# Replacements in a Minibinder Against a DUF6941 Family Protein

The target is a DUF6941 family protein from Actinomycetes, and the sequence used here may be one domain of it.

Target sequence: MRIHLLLADSAQADPTGKVHALGIGWTVTSTPTPPAALIAMIWVEWHEANQKFNLTGSLVDGDGKEIDVDGPDGFGPVRFEGVIEAGRPPGLPPGTDQMMPLVVNLGPGLKLTPGYRYEWRVKIDTMPNPTIGVAGFLIRPNS

The binder is a minibinder of 70 residues.

Starting design: MEPGEREVTVAEARELLATAKKVKIFFEIIINGKFIRIKLERDGKKSTHARLFQLGFESHPNVVAYVEEN

Structure prediction before any mutation:
Amino acid sequence: MRIHLLLADSAQADPTGKVHALGIGWTVTSTPTPPAALIAMIWVEWHEANQKFNLTGSLVDGDGKEIDVDGPDGFGPVRFEGVIEAGRPPGLPPGTDQMMPLVVNLGPGLKLTPGYRYEWRVKIDTMPNPTIGVAGFLIRPNS
Amino acid sequence: MEPGEREVTVAEARELLATAKKVKIFFEIIINGKFIRIKLERDGKKSTHARLFQLGFESHPNVVAYVEEN
Repeated sequence: MRIHLLLADSAQADPTGKVHALGIGWTVTSTPTPPAALIAMIWVEWHEANQKFNLTGSLVDGDGKEIDVDGPDGFGPVRFEGVIEAGRPPGLPPGTDQMMPLVVNLGPGLKLTPGYRYEWRVKIDTMPNPTIGVAGFLIRPNS
Repeated sequence: MEPGEREVTVAEARELLATAKKVKIFFEIIINGKFIRIKLERDGKKSTHARLFQLGFESHPNVVAYVEEN
């Protein structure tokens, strides 16, 4: 299993499982953050199909620590958890890879520290080692 | 859908995440034989999910939302 984790200005998955995205490849943004999209392109090998895997997503600082942000419950981490499973498409030969899209809409207004680097991380509990995708960005320094 | 869950609209799920003191929301996404189920949880006084109501999955076709009762 492999993950390509991407940041975009916007993205949408279509009914066939493809991703349509605008503004892929930014590495610097403002605070409070603008609307954005986090795209996990999860490449599933044939032997990994019809199995469940646990997924976690998180926002961390440059030291890899989960950051606390101001929210309705006080300060806390930005985190999500999930389960993924890919089937096997009918009529395709064994060994055919698949791509699972996970598009996360990132709402605006996340207050981060100017000049600091942050990372989105998506981790999948594959064995013997977890599969990890990373998408890093810098909050624009104050002038 | 799991036992003890109730289907809600995506809009209702987002409102619950924004306002409820304690809630578990699940988003299920099925695209062309691919299954993704995401949990977002708010526990009121814990820092487990400070901005989760700003994480959205509506850019997927056929997304369905569930709330865990209790």

Every structure described here, and every gain, loss or absence of change, is a computational estimate rather than a laboratory measurement.

In the starting model, the binder holds the target along two stretches. The first is its third strand, where Gly33, Phe35, Arg37 and Lys39 form backbone hydrogen bonds with the target's Gly87, Glu85, Val83 and Glu81. Lys39 also forms a salt bridge with Glu81, and Arg42 forms one with the target's Asp73. The second stretch runs from Arg51 to Pro61. Here Gln54 and Gly56 form backbone hydrogen bonds with the target's Gly107 and Asn105, while Leu55 and Phe57 rest on nonpolar target residues. Between these stretches the target offers a greasy surface that includes Val78, Phe80, Leu102 and Val104. Ile36, Ile38 and Leu40 of the binder's third strand also press against parts of it.

**Trial 1.** The replacement is p.Ile38Val, in the third strand. Ile38 packs against the target's Phe80. Modeling suggests that, upon p.Ile38Val, the binder retains its affinity for the target, and the starting design stays the best design so far. Val38 still packs against Phe80. Nearby, Glu58 exchanges a side-chain hydrogen bond to the target's Asn105 for a backbone one, and Ser59 adds another from its backbone. Valine is slightly smaller than isoleucine but equally nonpolar, which probably explains the small effect.

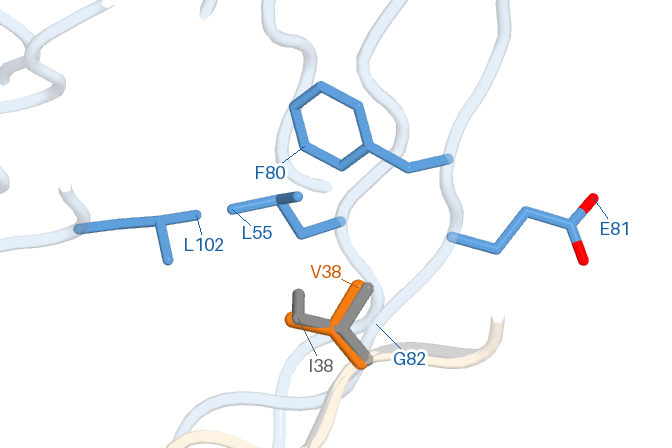
Close-up of p.Ile38Val, with the old side chain in gray, the new one in orange and the target's Leu55, Phe80, Glu81, Gly82 and Leu102 in blue. Here and below, any dashes link polar atoms that lie close in one sampled model; the discussion ignores those that don't recur across predictions.

**Trial 2.** The replacement is p.Gly44Asp, in a loop. Gly44 makes no lasting contact with the target. Following p.Gly44Asp, this binder is predicted to bind the target as tightly as the best design so far, which is still the starting design. Asp44 finds no lasting contact either. The added negative charge appears to have no partner on the target, so little seems to be won or lost.

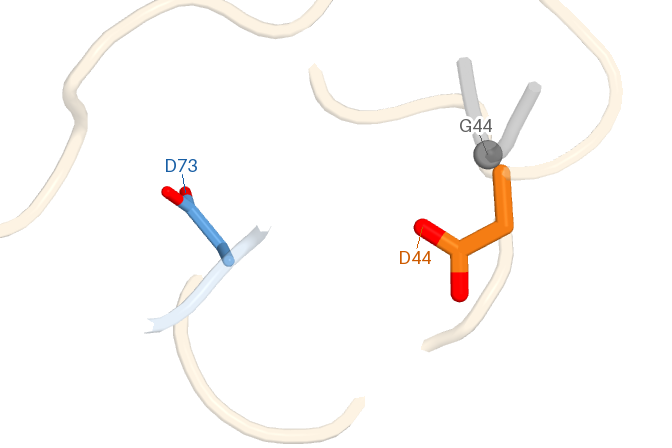
Close-up of p.Gly44Asp, with the target's Asp73.

**Trial 3.** The replacement is p.His49Leu, in a loop. His49 makes only a marginal contact with the target's Asp73. p.His49Leu is likely a wash by the model's estimate, and the starting design is kept. Leu49 has the same marginal contact. Around it, Arg51 no longer packs on the target's Val69, nor Leu55 on Val78, and Ser59 gains a backbone hydrogen bond to Asn105 as Glu58 loses its own. Since the original side chain contributes little here, its polarity probably matters little too.

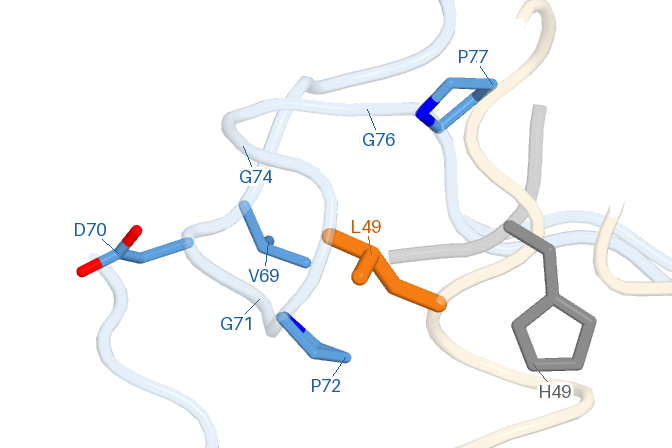
Close-up of p.His49Leu, with the target's Val69, Asp70, Gly71, Pro72, Gly74, Gly76 and Pro77.

**Trial 4.** The replacement is p.Gln54Lys, in the fourth strand. Gln54 shares a backbone hydrogen bond with the target's Gly107 and packs on it, and its side chain hydrogen-bonds to the backbone of Pro108. Modeling suggests that, upon p.Gln54Lys, the binder retains its affinity for the target, so the starting design remains the best design so far. Lys54 keeps the backbone hydrogen bond but loses the other two contacts. The surviving bond does not depend on which side chain is present, which may be why the exchange is tolerated.

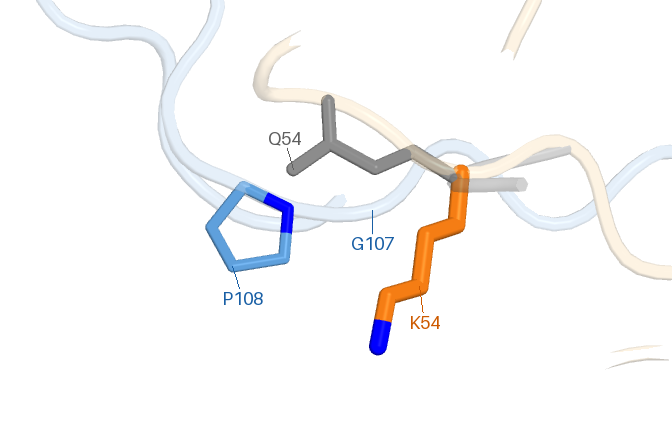
Close-up of p.Gln54Lys, with the target's Gly107 and Pro108.

**Trial 5.** The replacement is p.Leu40Tyr, in the third strand. Leu40 packs on the target's Phe80. Following p.Leu40Tyr, this binder is predicted to bind the target less tightly, and the starting design is kept. Tyr40 has no lasting contact with the target. Leu55 picks up packing on Arg79, while Glu58 loses its hydrogen bond to Asn105. Tyrosine is larger and carries a polar hydroxyl, so it is probably a poorer match for the nonpolar spot that leucine fills.

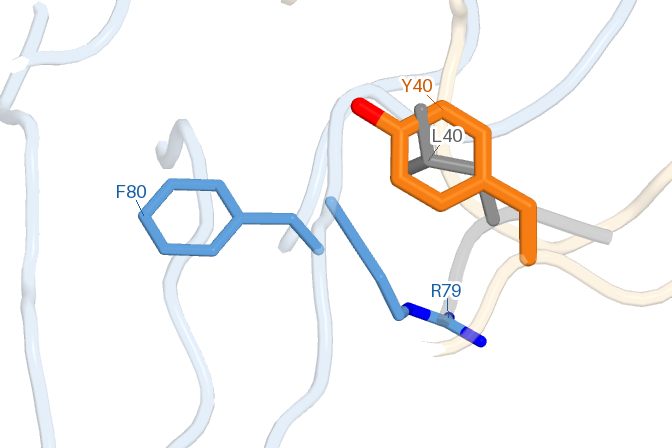
Close-up of p.Leu40Tyr, with the target's Arg79 and Phe80.

**Trial 6.** The replacement is p.Leu55Gly, in the fourth strand. Leu55 packs on the target's Val78, Phe80 and Val104. p.Leu55Gly is likely a wash, according to the model, and the starting design is kept. Gly55 has no side chain with which to pack and only grazes Asn105. Gln54 also loses its backbone hydrogen bond with Gly107. In exchange, His49 packs on Gly71 and hydrogen-bonds to the backbones of Val69 and Gly76. These new contacts may offset the lost packing.

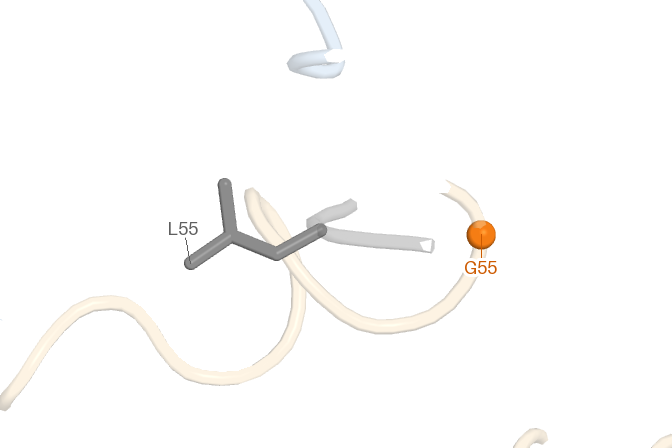
Close-up of p.Leu55Gly, with the old binder laid onto the new pose and no target residue close enough to be drawn.

**Trial 7.** The replacement is p.Gln54Leu, at the position examined in trial 4, where glutamine bonds to Gly107 and Pro108. Modeling suggests that, upon p.Gln54Leu, the binder retains its affinity for the target, and the starting design is kept. The binder settles into a shifted pose in which Leu54 has no lasting contact. Ile38 and Leu55 lose packing on Phe80 and Val78, while Lys46 packs on Gly76 and Ser47 hydrogen-bonds to Asp73. The new loop contacts plausibly make up for those that disappear.

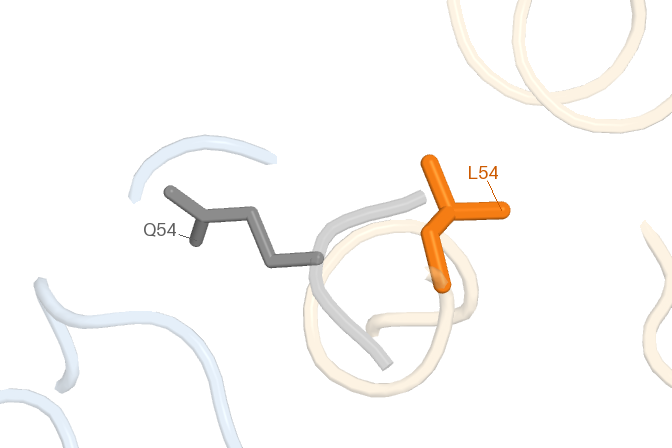
Close-up of p.Gln54Leu, with the old binder laid onto the new pose and no target residue close enough to be drawn.

**Trial 8.** The replacement is p.Leu52Tyr, in a loop. Leu52 makes slight contact with the target's Arg79. Following p.Leu52Tyr, this binder is predicted to bind the target more tightly, and it becomes the best design so far. Tyr52 packs on the target's Pro72, although Arg51 loses its packing on Val69 and Glu58 its hydrogen bond to Asn105. The likely benefit is that a broad aromatic ring can cover a proline where leucine did little.

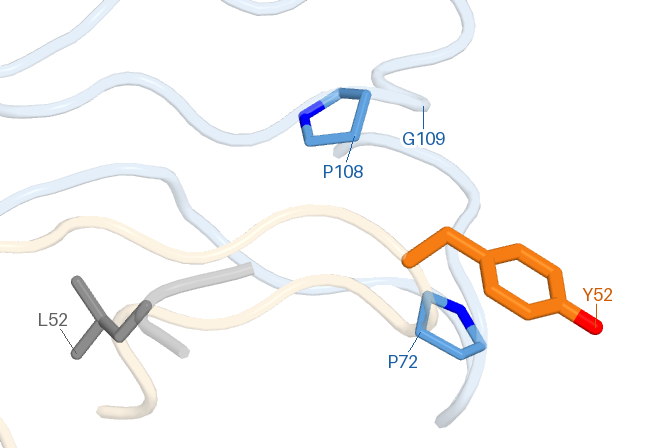
Close-up of p.Leu52Tyr, with the old binder laid onto the new pose and the target's Pro72, Pro108 and Gly109.

**Trial 9.** The replacement is p.Ile38Lys, now made in the design that carries Tyr52. Ile38 packs on the target's Phe80 and Leu102. p.Ile38Lys is likely a setback, and a large one by prediction, so the Tyr52 design is kept. The model no longer places the binder on the target with any confidence, so no new contacts can be described. A positive charge set against two nonpolar residues is the probable cause, given that the nonpolar valine of trial 1 was tolerated here.

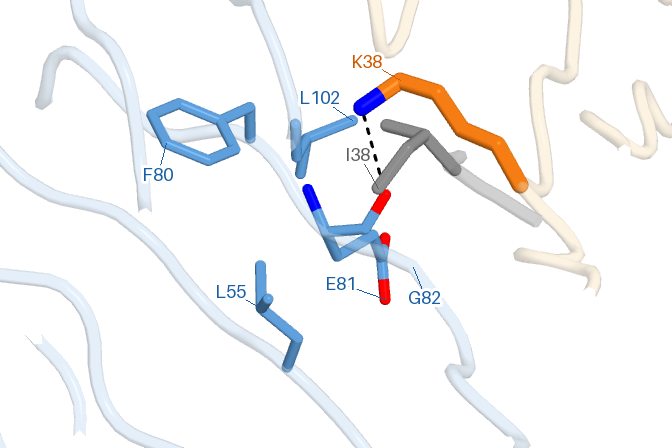
Close-up of p.Ile38Lys, with the target's Leu55, Phe80, Glu81, Gly82 and Leu102.

**Trial 10.** The replacement is p.Phe53Tyr, in the fourth strand. Phe53 packs on the target's Val78, Leu106, Leu110 and Trp120. Modeling suggests that, upon p.Phe53Tyr, the binder loses affinity for the target, and the Tyr52 design is kept. Tyr53 packs on Pro72 instead, and Asn32 loses its hydrogen bond to the backbone of Thr16. The added hydroxyl probably suits the original nonpolar surroundings poorly.

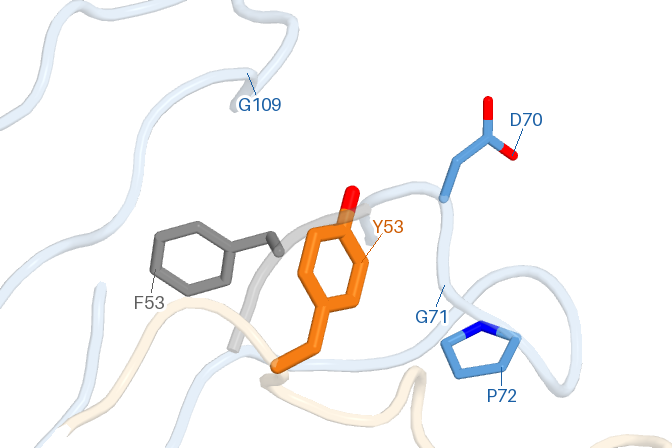
Close-up of p.Phe53Tyr, with the old binder laid onto the new pose and the target's Asp70, Gly71, Pro72 and Gly109.

**Trial 11.** The replacement is p.Gly56Phe, in a loop. Gly56 shares a backbone hydrogen bond with the target's Asn105. Following p.Gly56Phe, this binder is predicted to bind the target less tightly, and the Tyr52 design is kept. Phe56 packs on Leu102, Val103 and Val104, and Tyr52 gains a hydrogen bond to the backbone of Gly107. The bond between Gly56 and Asn105 is gone, however, and Leu55 no longer packs on Val104. The new packing seems not to repay the cost of putting a bulky ring where there was no side chain.

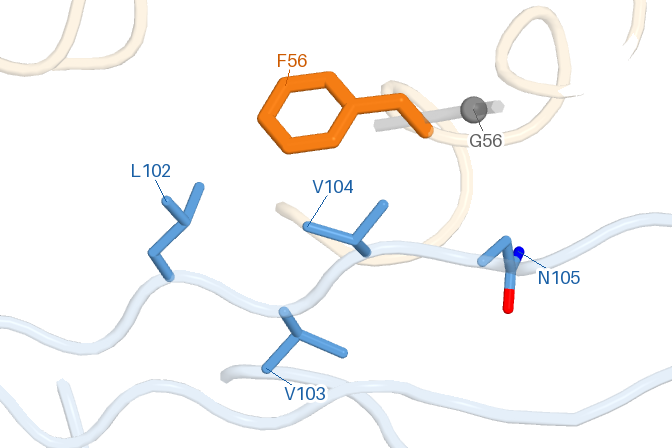
Close-up of p.Gly56Phe, with the target's Leu102, Val103, Val104 and Asn105.

**Trial 12.** The replacement is p.Phe57Met, in a loop. Phe57 packs on the target's Phe80, Leu102 and Val104. p.Phe57Met is likely a wash in the model's estimate, and the Tyr52 design is kept. Met57 has no lasting contact. Meanwhile Lys46 packs on Gly76 and Pro77, and Tyr52 hydrogen-bonds to the backbone of Gly107. Those gains may balance the loss of the aromatic ring.

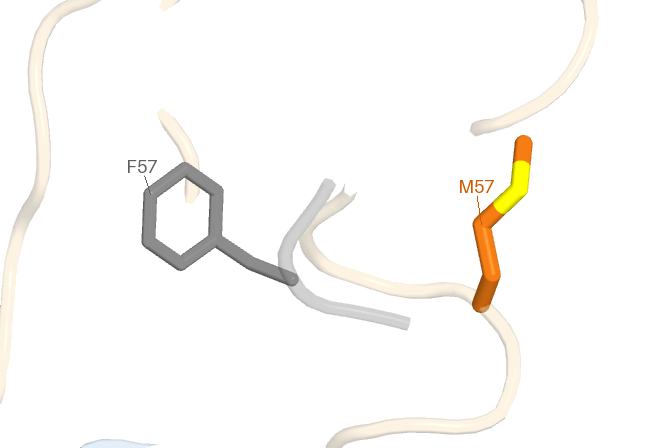
Close-up of p.Phe57Met, with the old binder laid onto the new pose and no target residue close enough to be drawn.

**Trial 13.** The replacement is p.Phe35Ala, in the third strand. Phe35 shares a backbone hydrogen bond with the target's Glu85. Modeling suggests that, upon p.Phe35Ala, the binder loses affinity for the target, and the Tyr52 design is kept. Ala35 keeps the same backbone bond, so the listed contacts do not explain the decline. The loss of a large nonpolar side chain is a plausible cause, but no more than that.

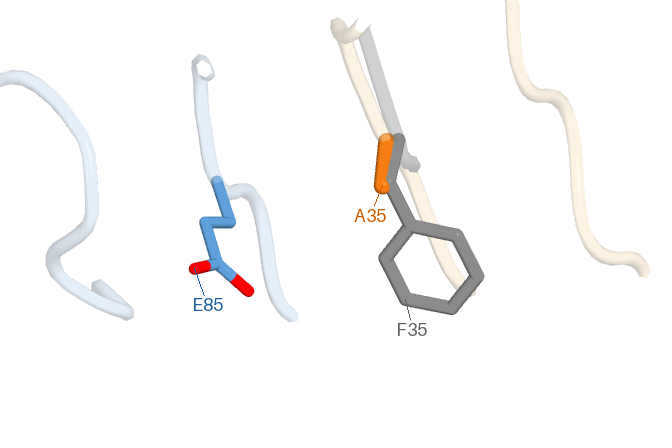
Close-up of p.Phe35Ala, with the target's Glu85.

**Trial 14.** The replacement is p.Leu55Arg. In the Tyr52 design, Leu55 packs on the target's Phe80, Val104 and Trp120. Following p.Leu55Arg, this binder is predicted to bind the target as tightly as the best design so far, which is unchanged. Arg55 gives up that packing, and its backbone hydrogen-bonds to Asn105. Ile38 stops packing on Phe80 and Leu102, whereas the backbones of Ala50 and Arg51 gain hydrogen bonds to Asp73. The new polar contacts may compensate for the lost nonpolar ones.

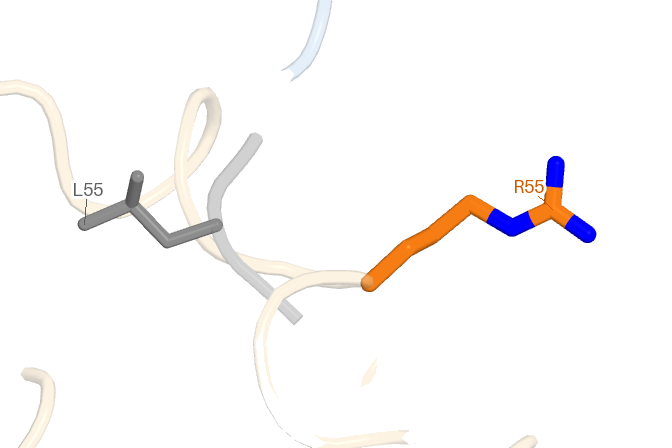
Close-up of p.Leu55Arg, with the old binder laid onto the new pose and no target residue close enough to be drawn.

**Trial 15.** The replacement is p.Ala50Gln, in a loop. Ala50 makes a faint contact with the target's Asp73. p.Ala50Gln is likely a setback, by prediction, and the Tyr52 design is kept. Gln50 has no lasting contact with the target. So small a change in contacts does not account for the result, though the longer, polar side chain may simply fit less well.

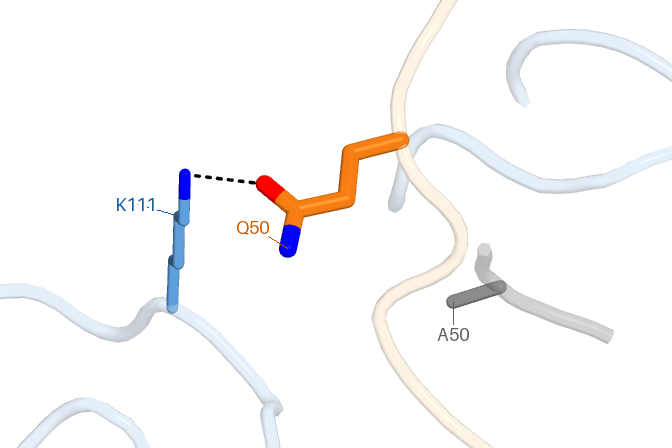
Close-up of p.Ala50Gln, with the old binder laid onto the new pose and the target's Lys111.

**Trial 16.** The replacement is p.Leu55Tyr, at the position of trial 14, where leucine packs on Phe80, Val104 and Trp120. Modeling suggests that, upon p.Leu55Tyr, the binder retains its affinity for the target, and the Tyr52 design is kept. Tyr55 loses the packing and, like Arg55, hydrogen-bonds to Asn105 through its backbone. Ala50 and Arg51 again gain backbone hydrogen bonds to Asp73, while Ile38 loses its packing on Leu102. As with arginine, new hydrogen bonds may offset the lost packing.

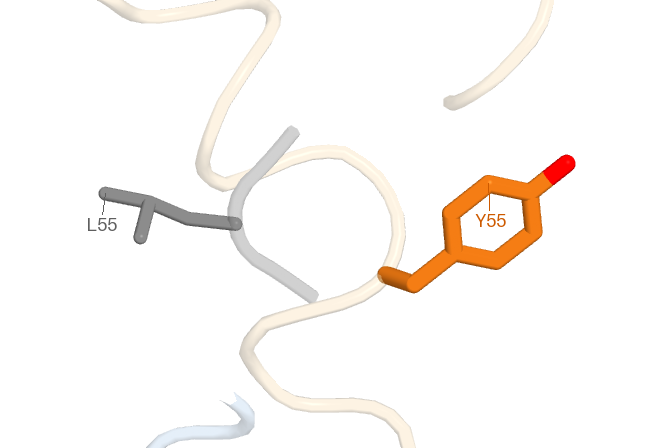
Close-up of p.Leu55Tyr, with the old binder laid onto the new pose and no target residue close enough to be drawn.

**Trial 17.** The replacement is p.Leu55Phe, at the same position and with the same original contacts. Following p.Leu55Phe, this binder is predicted to bind the target more tightly, and it becomes the best design so far. Phe55 packs on Phe80, Leu102 and Val104. Lys46 adds packing on Gly76 and Pro77, and Thr48 a backbone hydrogen bond with Arg79, although Lys34 and Ile36 lose some packing. Phenylalanine is aromatic without a polar hydroxyl, which probably lets it stay against this nonpolar surface where tyrosine does not.

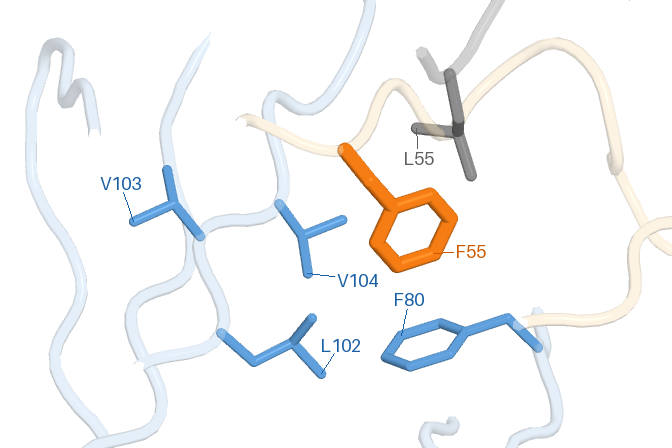
Close-up of p.Leu55Phe, with the old binder laid onto the new pose and the target's Phe80, Leu102, Val103 and Val104.

The best design overall carries p.Leu52Tyr and p.Leu55Phe, and is predicted to bind far more tightly than the starting design.

Final design: MEPGEREVTVAEARELLATAKKVKIFFEIIINGKFIRIKLERDGKKSTHARYFQFGFESHPNVVAYVEEN

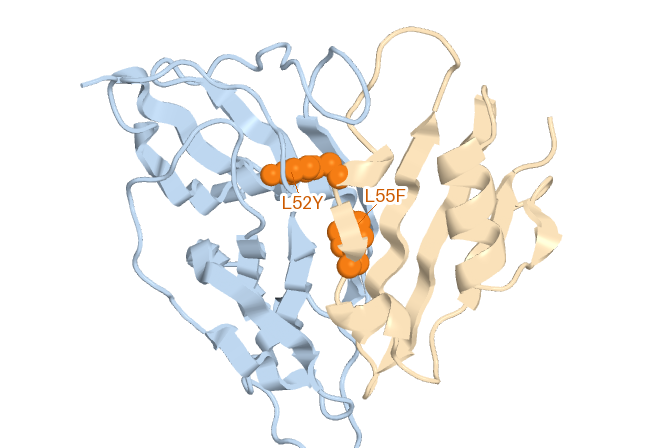
The whole final complex, with the target in pale blue, the binder in pale orange and the side chains that differ from the starting design as orange spheres.

**What this target wants from a binder**

The predictions favor a binder that joins backbone hydrogen bonding to a nonpolar core. In the final model, Gly33, Phe35, Arg37 and Lys39 still pair with the target's Gly87, Glu85, Val83 and Glu81, and Lys39 keeps its salt bridge with Glu81. On the other side, Tyr52, Gln54 and Gly56 pair through their backbones with Gly107, Asn105 and Val103.

Between these stretches, nonpolar side chains are favored. Position 38 accepts isoleucine or valine but not lysine. Leucine is preferred to tyrosine at position 40, and phenylalanine to tyrosine at position 53, where it meets Val78, Phe80, Leu106 and Trp120. At position 55, phenylalanine is the only replacement tried that is predicted to help; glycine, arginine and tyrosine merely hold level. Position 52 favors tyrosine over leucine, and in the final model its ring lies against Val78, Leu106, Leu110 and Trp120. Phenylalanine is also preferred to alanine at position 35, for reasons the contacts leave unclear.

Around the edge, polar and charged groups find partners: in the final model Lys46 forms a salt bridge with the target's Asp68, and Ser47 and His49 hydrogen-bond to its backbone. Several positions are forgiving, since the replacements tried at 44, 49, 54 and 57 change little. The predictions advise against a charge at position 38, a bulky ring at position 56, and glutamine in place of the small alanine at position 50.